# Substitutions in a minibinder against a DUF1573 domain-containing protein

The target was a DUF1573 domain-containing protein from Hymenobacteraceae.

Target sequence: MKKFIGAALFLFGAGSTMAQSTPPPSAAVPSRSDSSTVSTPVVPAGPSIVFEEQKFDFGDIRQGEVVQHTFRFTNNGSQPLVISNVRTTCGCTATDYPKKPVMPGETASITARFNSAGKRGQQNKVITIDSNALQGSTQVLIITKVTAAN

Starting binder sequence: PPPPLSAEEMRELYEEFRPILREARRRRPEPEELRRMPFEERPKSKEDIRMFMEFLERKRYERWLQ

Computed backbone of the complex, before any changes:
Amino acid sequence: MKKFIGAALFLFGAGSTMAQSTPPPSAAVPSRSDSSTVSTPVVPAGPSIVFEEQKFDFGDIRQGEVVQHTFRFTNNGSQPLVISNVRTTCGCTATDYPKKPVMPGETASITARFNSAGKRGQQNKVITIDSNALQGSTQVLIITKVTAAN
Amino acid sequence: PPPPLSAEEMRELYEEFRPILREARRRRPEPEELRRMPFEERPKSKEDIRMFMEFLERKRYERWLQ
Repeated sequence: MKKFIGAALFLFGAGSTMAQSTPPPSAAVPSRSDSSTVSTPVVPAGPSIVFEEQKFDFGDIRQGEVVQHTFRFTNNGSQPLVISNVRTTCGCTATDYPKKPVMPGETASITARFNSAGKRGQQNKVITIDSNALQGSTQVLIITKVTAAN
Repeated sequence: PPPPLSAEEMRELYEEFRPILREARRRRPEPEELRRMPFEERPKSKEDIRMFMEFLERKRYERWLQ
């Protein structure tokens, strides 16, 4: 009579007894990505901004010096990159940036000038680049230590 | 589908777009917020940028249909 075996196997028609109560993935296993893409896209489907460096350290400077650095970036996307504004946290830092769209594959730059008058000690200045890039706003950092003129 | 525009083509088309943007701004009621900002003859707002991207897409198809 077949009902003894069939009933037991039917009870585990939940061959899905492997519920999520199984142990979590090991610490060496990265989080599962919900993205359907396992490989990076060749070219992003919009504007994309990539800086060669996101931080520059002037080292020690004397109070009263004006120093500048140029951050180069590339639009590695497929659409023109438009920088709408570049913001700084203080008037001691001035910026110059491209006003025309940066075309796909082109490189451009943002120049930052820091005036150390009235400053001393460690200075960390964040520069925020507002654009239409897929990443949204991007930041670069200038670092310096201002020593007294004497 | 039409081939992608080259960077040089996009730059040329941007120069064609600039007067179109100027005329569109003249006809458009300006939001209160934009009236306080300095005038700049370049795309800045999300609407300006959208207009430019649509212009490029239209030109891409026009060239392909030649």

All structures and outcomes described here were predicted computationally, and none was tested by experiment.

## Variant 1: Tyr14→Phe + Phe52→Tyr

Tyr14→Phe + Phe52→Tyr made the modelled interaction far weaker than that of the starting binder, which remained the parent sequence. Binder Tyr14, in helix 1, had rested against target Lys100 and Pro101, and binder Phe52, in helix 3, against target Pro80 and Pro101. The variant could not be placed reliably on the target. Removing a hydroxyl from one ring, adding one to the other, or both may have disturbed this packing.

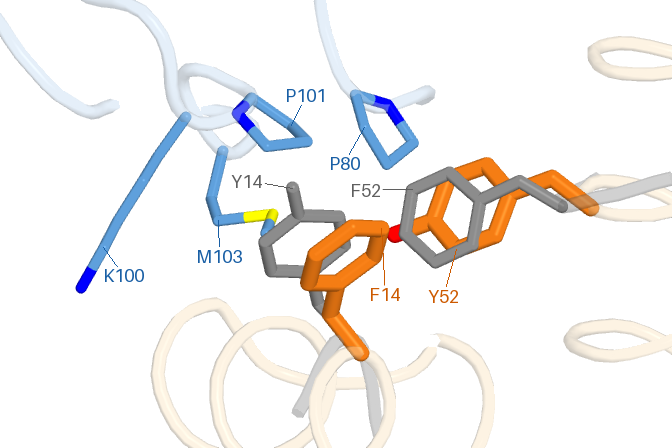
Tyr14→Phe + Phe52→Tyr overlaid on the parent pose, with old side chains gray, new ones orange, and target Pro80, Lys100, Pro101 and Met103 blue. These views use one predicted model apiece and draw its polar contacts as dashes; a bond that most other predictions lack is treated as absent in the text.

## Variant 2: Glu40→Asp + Arg42→Glu

The loop substitutions Glu40→Asp + Arg42→Glu gave a better predicted binder, which became the parent sequence. Binder Arg42 had hydrogen-bonded to target Tyr97 and the backbone of Ile83 and Ser84, and lay against Lys99. Glu42 gave up those bonds and packed against target Lys99 and Lys100, whose positive charges plausibly suited an acidic neighbor. Position 40 made no lasting contact in either form, although its contribution was not isolated.

Elsewhere, binder Tyr14 reached target Met103, binder Arg18 came near the like-charged target Lys100, and binder Ala7 left target Glu106.

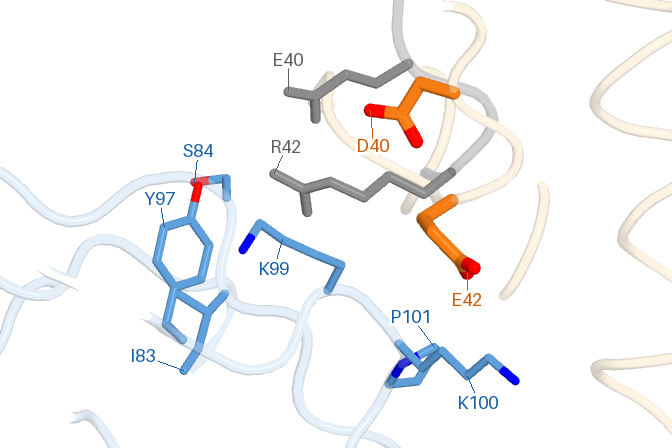
Glu40→Asp + Arg42→Glu with target Ile83, Ser84, Tyr97, Lys99 and Lys100.

## Variant 3: Tyr14→Leu + Glu42→Arg

A large predicted loss followed Tyr14→Leu + Glu42→Arg, and no dependable binding geometry emerged. Leucine may have covered target Lys100, Pro101 and Met103 less well than the broad tyrosine ring, while arginine returned a positive charge to a position beside the target's lysines.

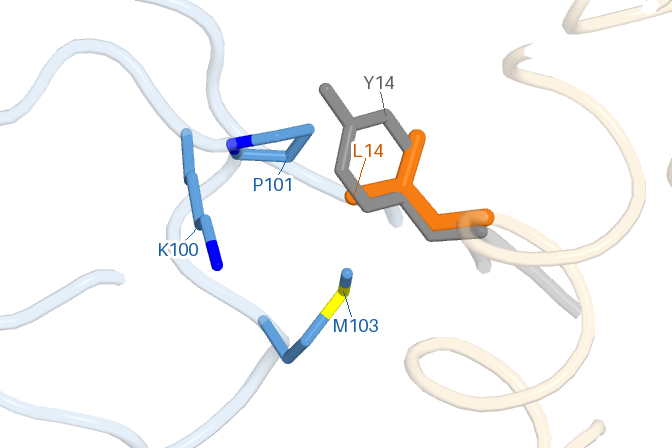
Tyr14→Leu overlaid on the parent pose, with target Lys100, Pro101 and Met103.

## Variant 4: Arg11→Leu + Ile49→Glu

With Arg11→Leu + Ile49→Glu, the design was expected to be a much weaker binder, and its placement was uncertain. Leucine could not replace the salt bridge from binder Arg11, in helix 1, to target Glu106. In helix 3, glutamate put a charge where binder Ile49 had packed against target Val82 and Asn132. Either change could have been costly.

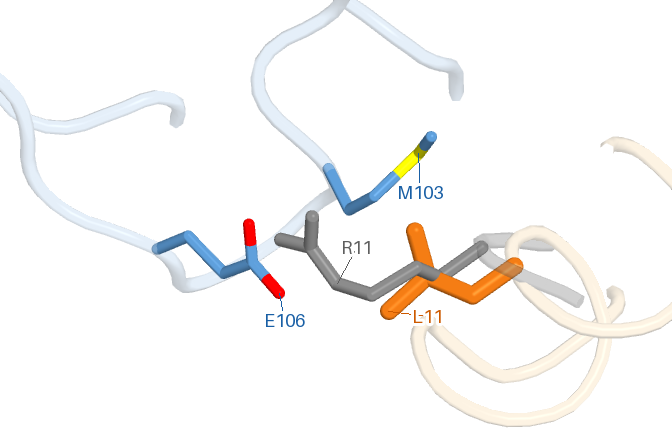
Arg11→Leu overlaid on the parent pose, with target Met103 and Glu106.

## Variant 5: Tyr14→Asn + Glu15→Leu + Arg18→Lys

Tyr14→Asn + Glu15→Leu + Arg18→Lys, all in helix 1, produced a far poorer predicted binder with no well-defined pose. Binder Glu15 had only grazed target Lys100, and lysine preserved the charge at position 18. Replacing the closely packed Tyr14 ring with a small polar amide was therefore the likeliest cause, though it was not tested alone.

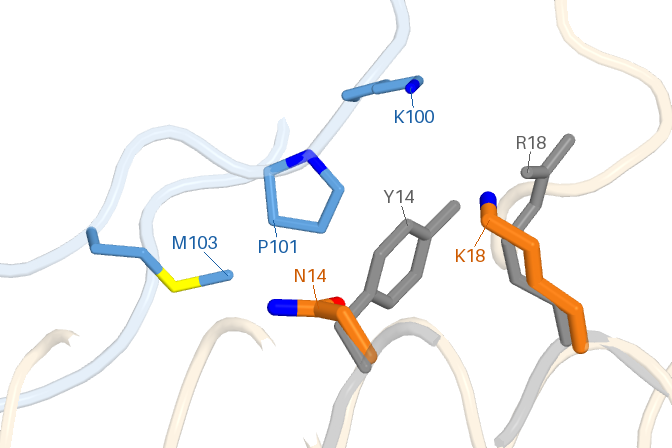
Tyr14→Asn + Arg18→Lys overlaid on the parent pose, with target Lys100, Pro101 and Met103.

## Variant 6: Ala7→Gly + Arg11→Gln

The modelled interaction got weaker with Ala7→Gly + Arg11→Gln. Binder Gln11 lay against target Met103, as binder Phe52 now did, but the salt bridge to target Glu106 was gone. Gly7, like alanine, only brushed target Met103 and Pro104. The missing charge pair may explain the loss, although glycine could also have destabilized helix 1.

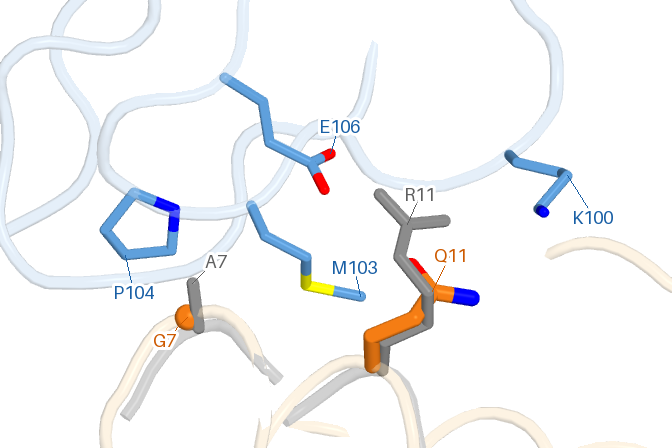
Ala7→Gly + Arg11→Gln with target Met103, Pro104 and Glu106.

## Variant 7: Tyr14→Phe + Phe52→Tyr

Tyr14→Phe + Phe52→Tyr, now applied to variant 2, again caused a large predicted loss. In the parent sequence, these rings together covered target Pro80, Lys100, Pro101 and Met103; the variant had no trustworthy pose. The altered loop evidently did not make this exchange tolerable.

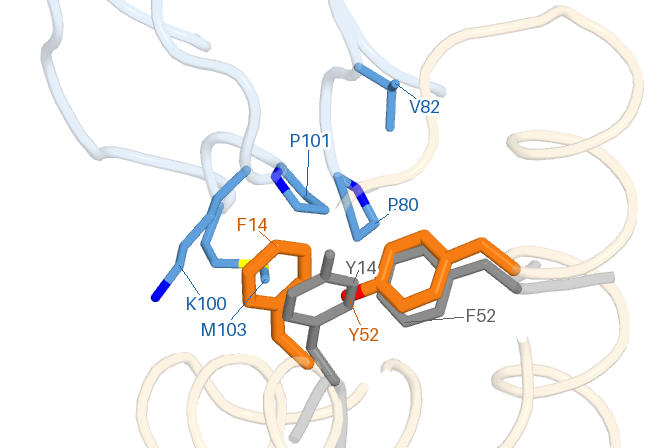
Tyr14→Phe + Phe52→Tyr overlaid on the parent pose, with target Pro80, Val82, Lys100, Pro101 and Met103.

## Variant 8: Met10→Gln + Glu42→Arg + Phe55→Tyr

Met10→Gln + Glu42→Arg + Phe55→Tyr strengthened the modelled interaction, and this variant became the parent sequence. In helix 1, binder Met10 had packed against target Pro80 and Pro104. Gln10 kept the Pro80 contact, and its amide hydrogen-bonded to the backbone of target Ser78. Binder Arg42 only skimmed target Lys99, and position 55, in helix 3, made no consistent contact before or after.

The binder also shifted, bringing its Ala7, Asp40 and Lys44 against target Pro104, Lys100 and Val82, respectively. Binder Arg18 moved away from target Lys100, perhaps easing repulsion, and binder Met53 left target Pro80. The new bond and the repositioning may both have helped, but no single substitution could be credited.

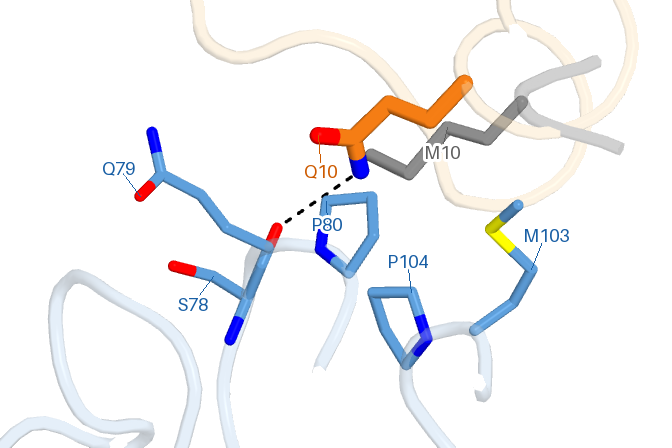
Met10→Gln with target Ser78, Gln79, Pro80, Met103 and Pro104.

## Variant 9: Ala7→Glu + Tyr14→Phe + Arg42→Leu

Ala7→Glu + Tyr14→Phe + Arg42→Leu yielded a much poorer predicted binder than the new parent sequence. No reliable complex was obtained. Glutamate may have been too large or too polar where binder Ala7 met target Pro104, and losing the Tyr14 hydroxyl or the Arg42 charge could have added to the cost.

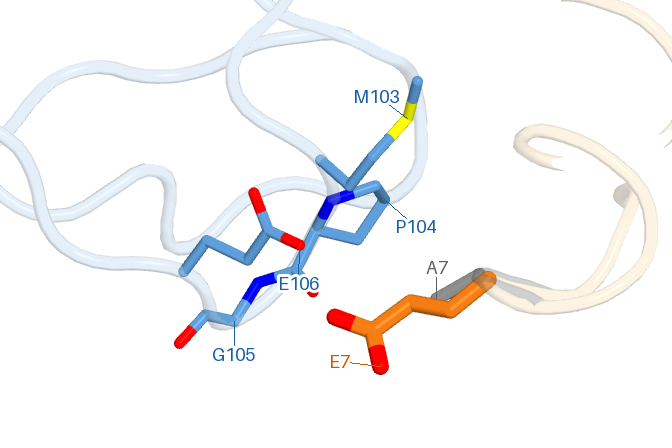
Ala7→Glu overlaid on the parent pose, with target Met103, Pro104, Gly105 and Glu106.

## Variant 10: Leu5→Arg + Arg42→Thr + Lys44→Gln

The loop substitutions Leu5→Arg + Arg42→Thr + Lys44→Gln greatly weakened the modelled interaction and left the pose in doubt. Binder Leu5 and Arg42 had made only glancing contact with target Ser78 and Lys99, respectively. Binder Lys44 had packed against target Val82 and hydrogen-bonded to the backbone of Lys99, making its replacement a plausible but unproven cause.

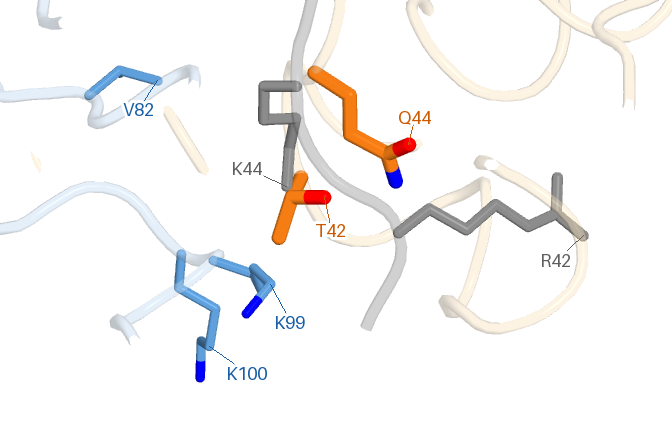
Arg42→Thr + Lys44→Gln with target Val82, Lys99 and Lys100.

## Variant 11: Gln10→Ile + Lys44→Tyr

Predicted binding was essentially unchanged by Gln10→Ile + Lys44→Tyr, and the parent sequence was kept. Both positions lost their hydrogen bonds to the target backbone. Instead, binder Ile10 lay against target Pro80, Met103 and Pro104, and binder Tyr44 against target Val82 and Pro101. Binder Met53 regained target Pro80, while binder Ala7 left target Pro104. Added nonpolar packing apparently offset the lost bonds.

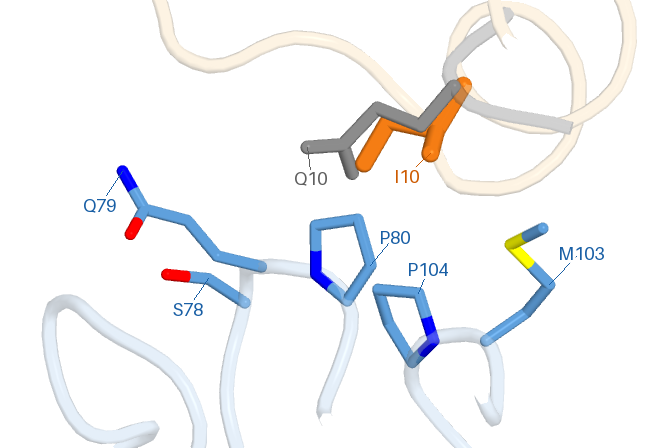
Gln10→Ile with target Ser78, Pro80, Met103 and Pro104.

## Variant 12: Tyr14→Val + Lys44→Thr + Met53→Leu

The variant carrying Tyr14→Val + Lys44→Thr + Met53→Leu was expected to be a far weaker binder and could not be positioned with confidence. Valine and threonine are short and branched, and may have failed to reach target Pro101 and Met103 from position 14, or target Val82 and Lys99 from position 44. Binder Met53, in helix 3, had touched target Gln79, so its replacement may also have mattered.

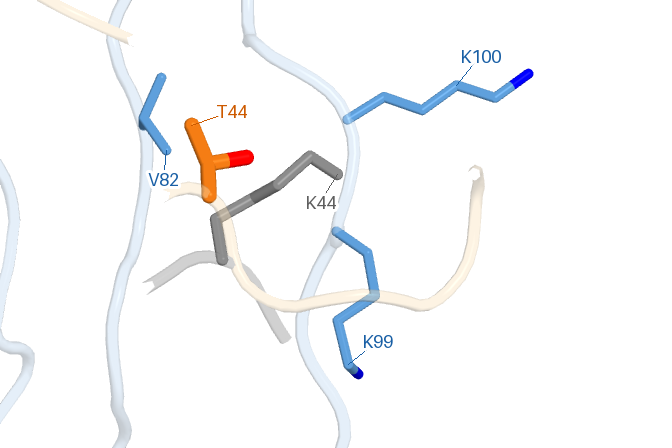
Lys44→Thr with target Val82, Lys99 and Lys100.

## Variant 13: Gln10→Tyr + Tyr14→Trp + Leu56→Ile

Gln10→Tyr + Tyr14→Trp + Leu56→Ile brought no clear predicted gain or loss and was not carried forward. Binder Tyr10 traded the hydrogen bond to target Ser78 for packing across Gln79, Pro80, Met103 and Pro104. Binder Trp14 retained target Pro101 but not Met103, and Ile56, in binder helix 3, stayed on target Pro80. Binder Pro4 reached target Ser78, while binder Ala7 left target Pro104. A larger ring at position 14 thus seemed acceptable in this combination.

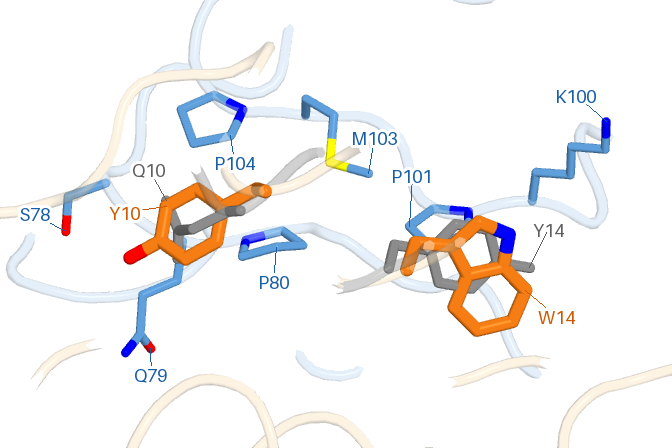
Gln10→Tyr + Tyr14→Trp with target Ser78, Gln79, Pro80, Pro101, Met103 and Pro104.

## Variant 14: Pro4→Asn + Tyr14→Phe

Pro4→Asn + Tyr14→Phe made a poorer predicted binder. Binder Phe14 met target Pro101 and Met103 just as tyrosine had, and Asn4, in the binder's opening loop, grazed target Ser78 where proline had made no stable contact. These contacts did not explain the loss.

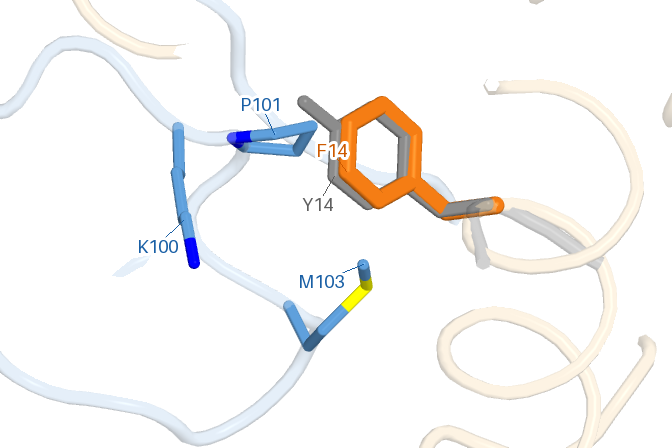
Tyr14→Phe with target Lys100, Pro101 and Met103.

## Variant 15: Gln10→Ile + Asp40→Glu + Glu41→Asp

Gln10→Ile + Asp40→Glu + Glu41→Asp led to a predicted loss. Binder Ile10, Met53 and Ala7 behaved as in variant 11, but binder Tyr14 lost target Met103. Whereas binder Asp40 had packed against target Lys100, Glu40 merely brushed Lys99, as position 41 did before and after. Since Ile10 had been tolerated alongside Tyr44, the lengths of the acidic side chains may have mattered, or Tyr44 may have compensated in that earlier variant.

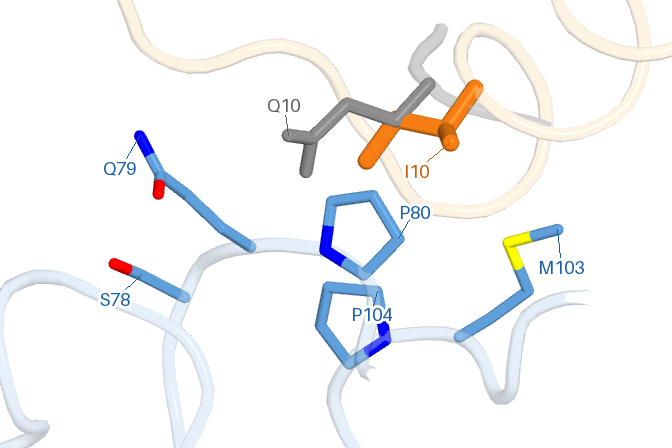
Gln10→Ile with target Ser78, Gln79, Pro80, Met103 and Pro104.

## Variant 16: Tyr14→Ile + Asp40→Glu + Glu41→Asp

With Tyr14→Ile + Asp40→Glu + Glu41→Asp, the modelled interaction became far weaker, and no credible pose remained. The same loop substitutions had accompanied a smaller loss in variant 15, suggesting that isoleucine was a poor replacement for the ring against target Pro101 and Met103.

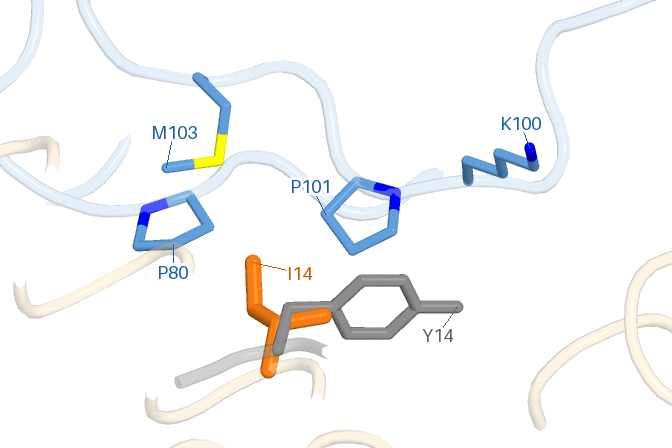
Tyr14→Ile overlaid on the parent pose, with target Pro80, Lys100, Pro101 and Met103.

## The final design and what the target favors

Variant 8 was the best design overall and a far better predicted binder than the start. It carried Met10→Gln + Glu40→Asp + Phe55→Tyr, position 42 having returned to arginine.

Final binder sequence: PPPPLSAEEQRELYEEFRPILREARRRRPEPEELRRMPFDERPKSKEDIRMFMEYLERKRYERWLQ

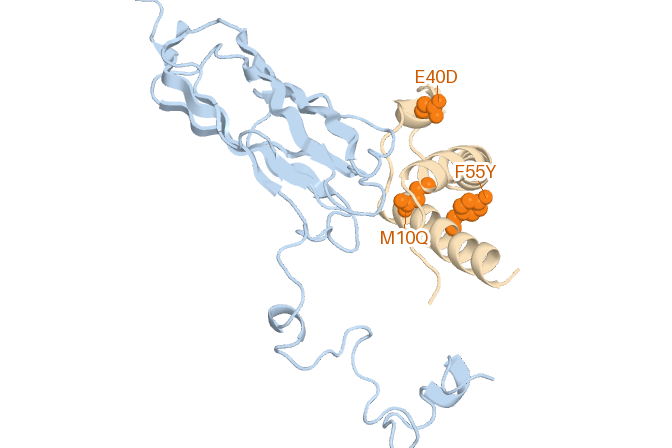
The final complex, with the target pale blue, the binder pale orange, and side chains that differ from the start as orange spheres.

The predictions favored a binder that covered the target's proline-containing loops with aromatic and aliphatic side chains: Tyr14 on target Pro101 and Met103, Phe52 on Pro80 and Pro101, Leu56 on Pro80, Ile49 on Val82 and Asn132, Met53 on Gln79, and the small Ala7 on Pro104. Around this patch, they favored binder Arg11 paired with target Glu106 and binder Asp40 beside target Lys100. Binder Gln10 and Lys44 hydrogen-bonded to the target backbone, although isoleucine and tyrosine together served about equally well there.

Every variant with a nonaromatic residue at binder position 14 suffered a large predicted loss. Those with phenylalanine also fell behind, and only the one with tryptophan held level. The predictions likewise argued against removing the binder's positive charge at position 11, placing glutamate at 7 or 49, using tyrosine at 52, or shortening Lys44 to glutamine or threonine. Because every variant combined substitutions, each of these preferences remains an inference.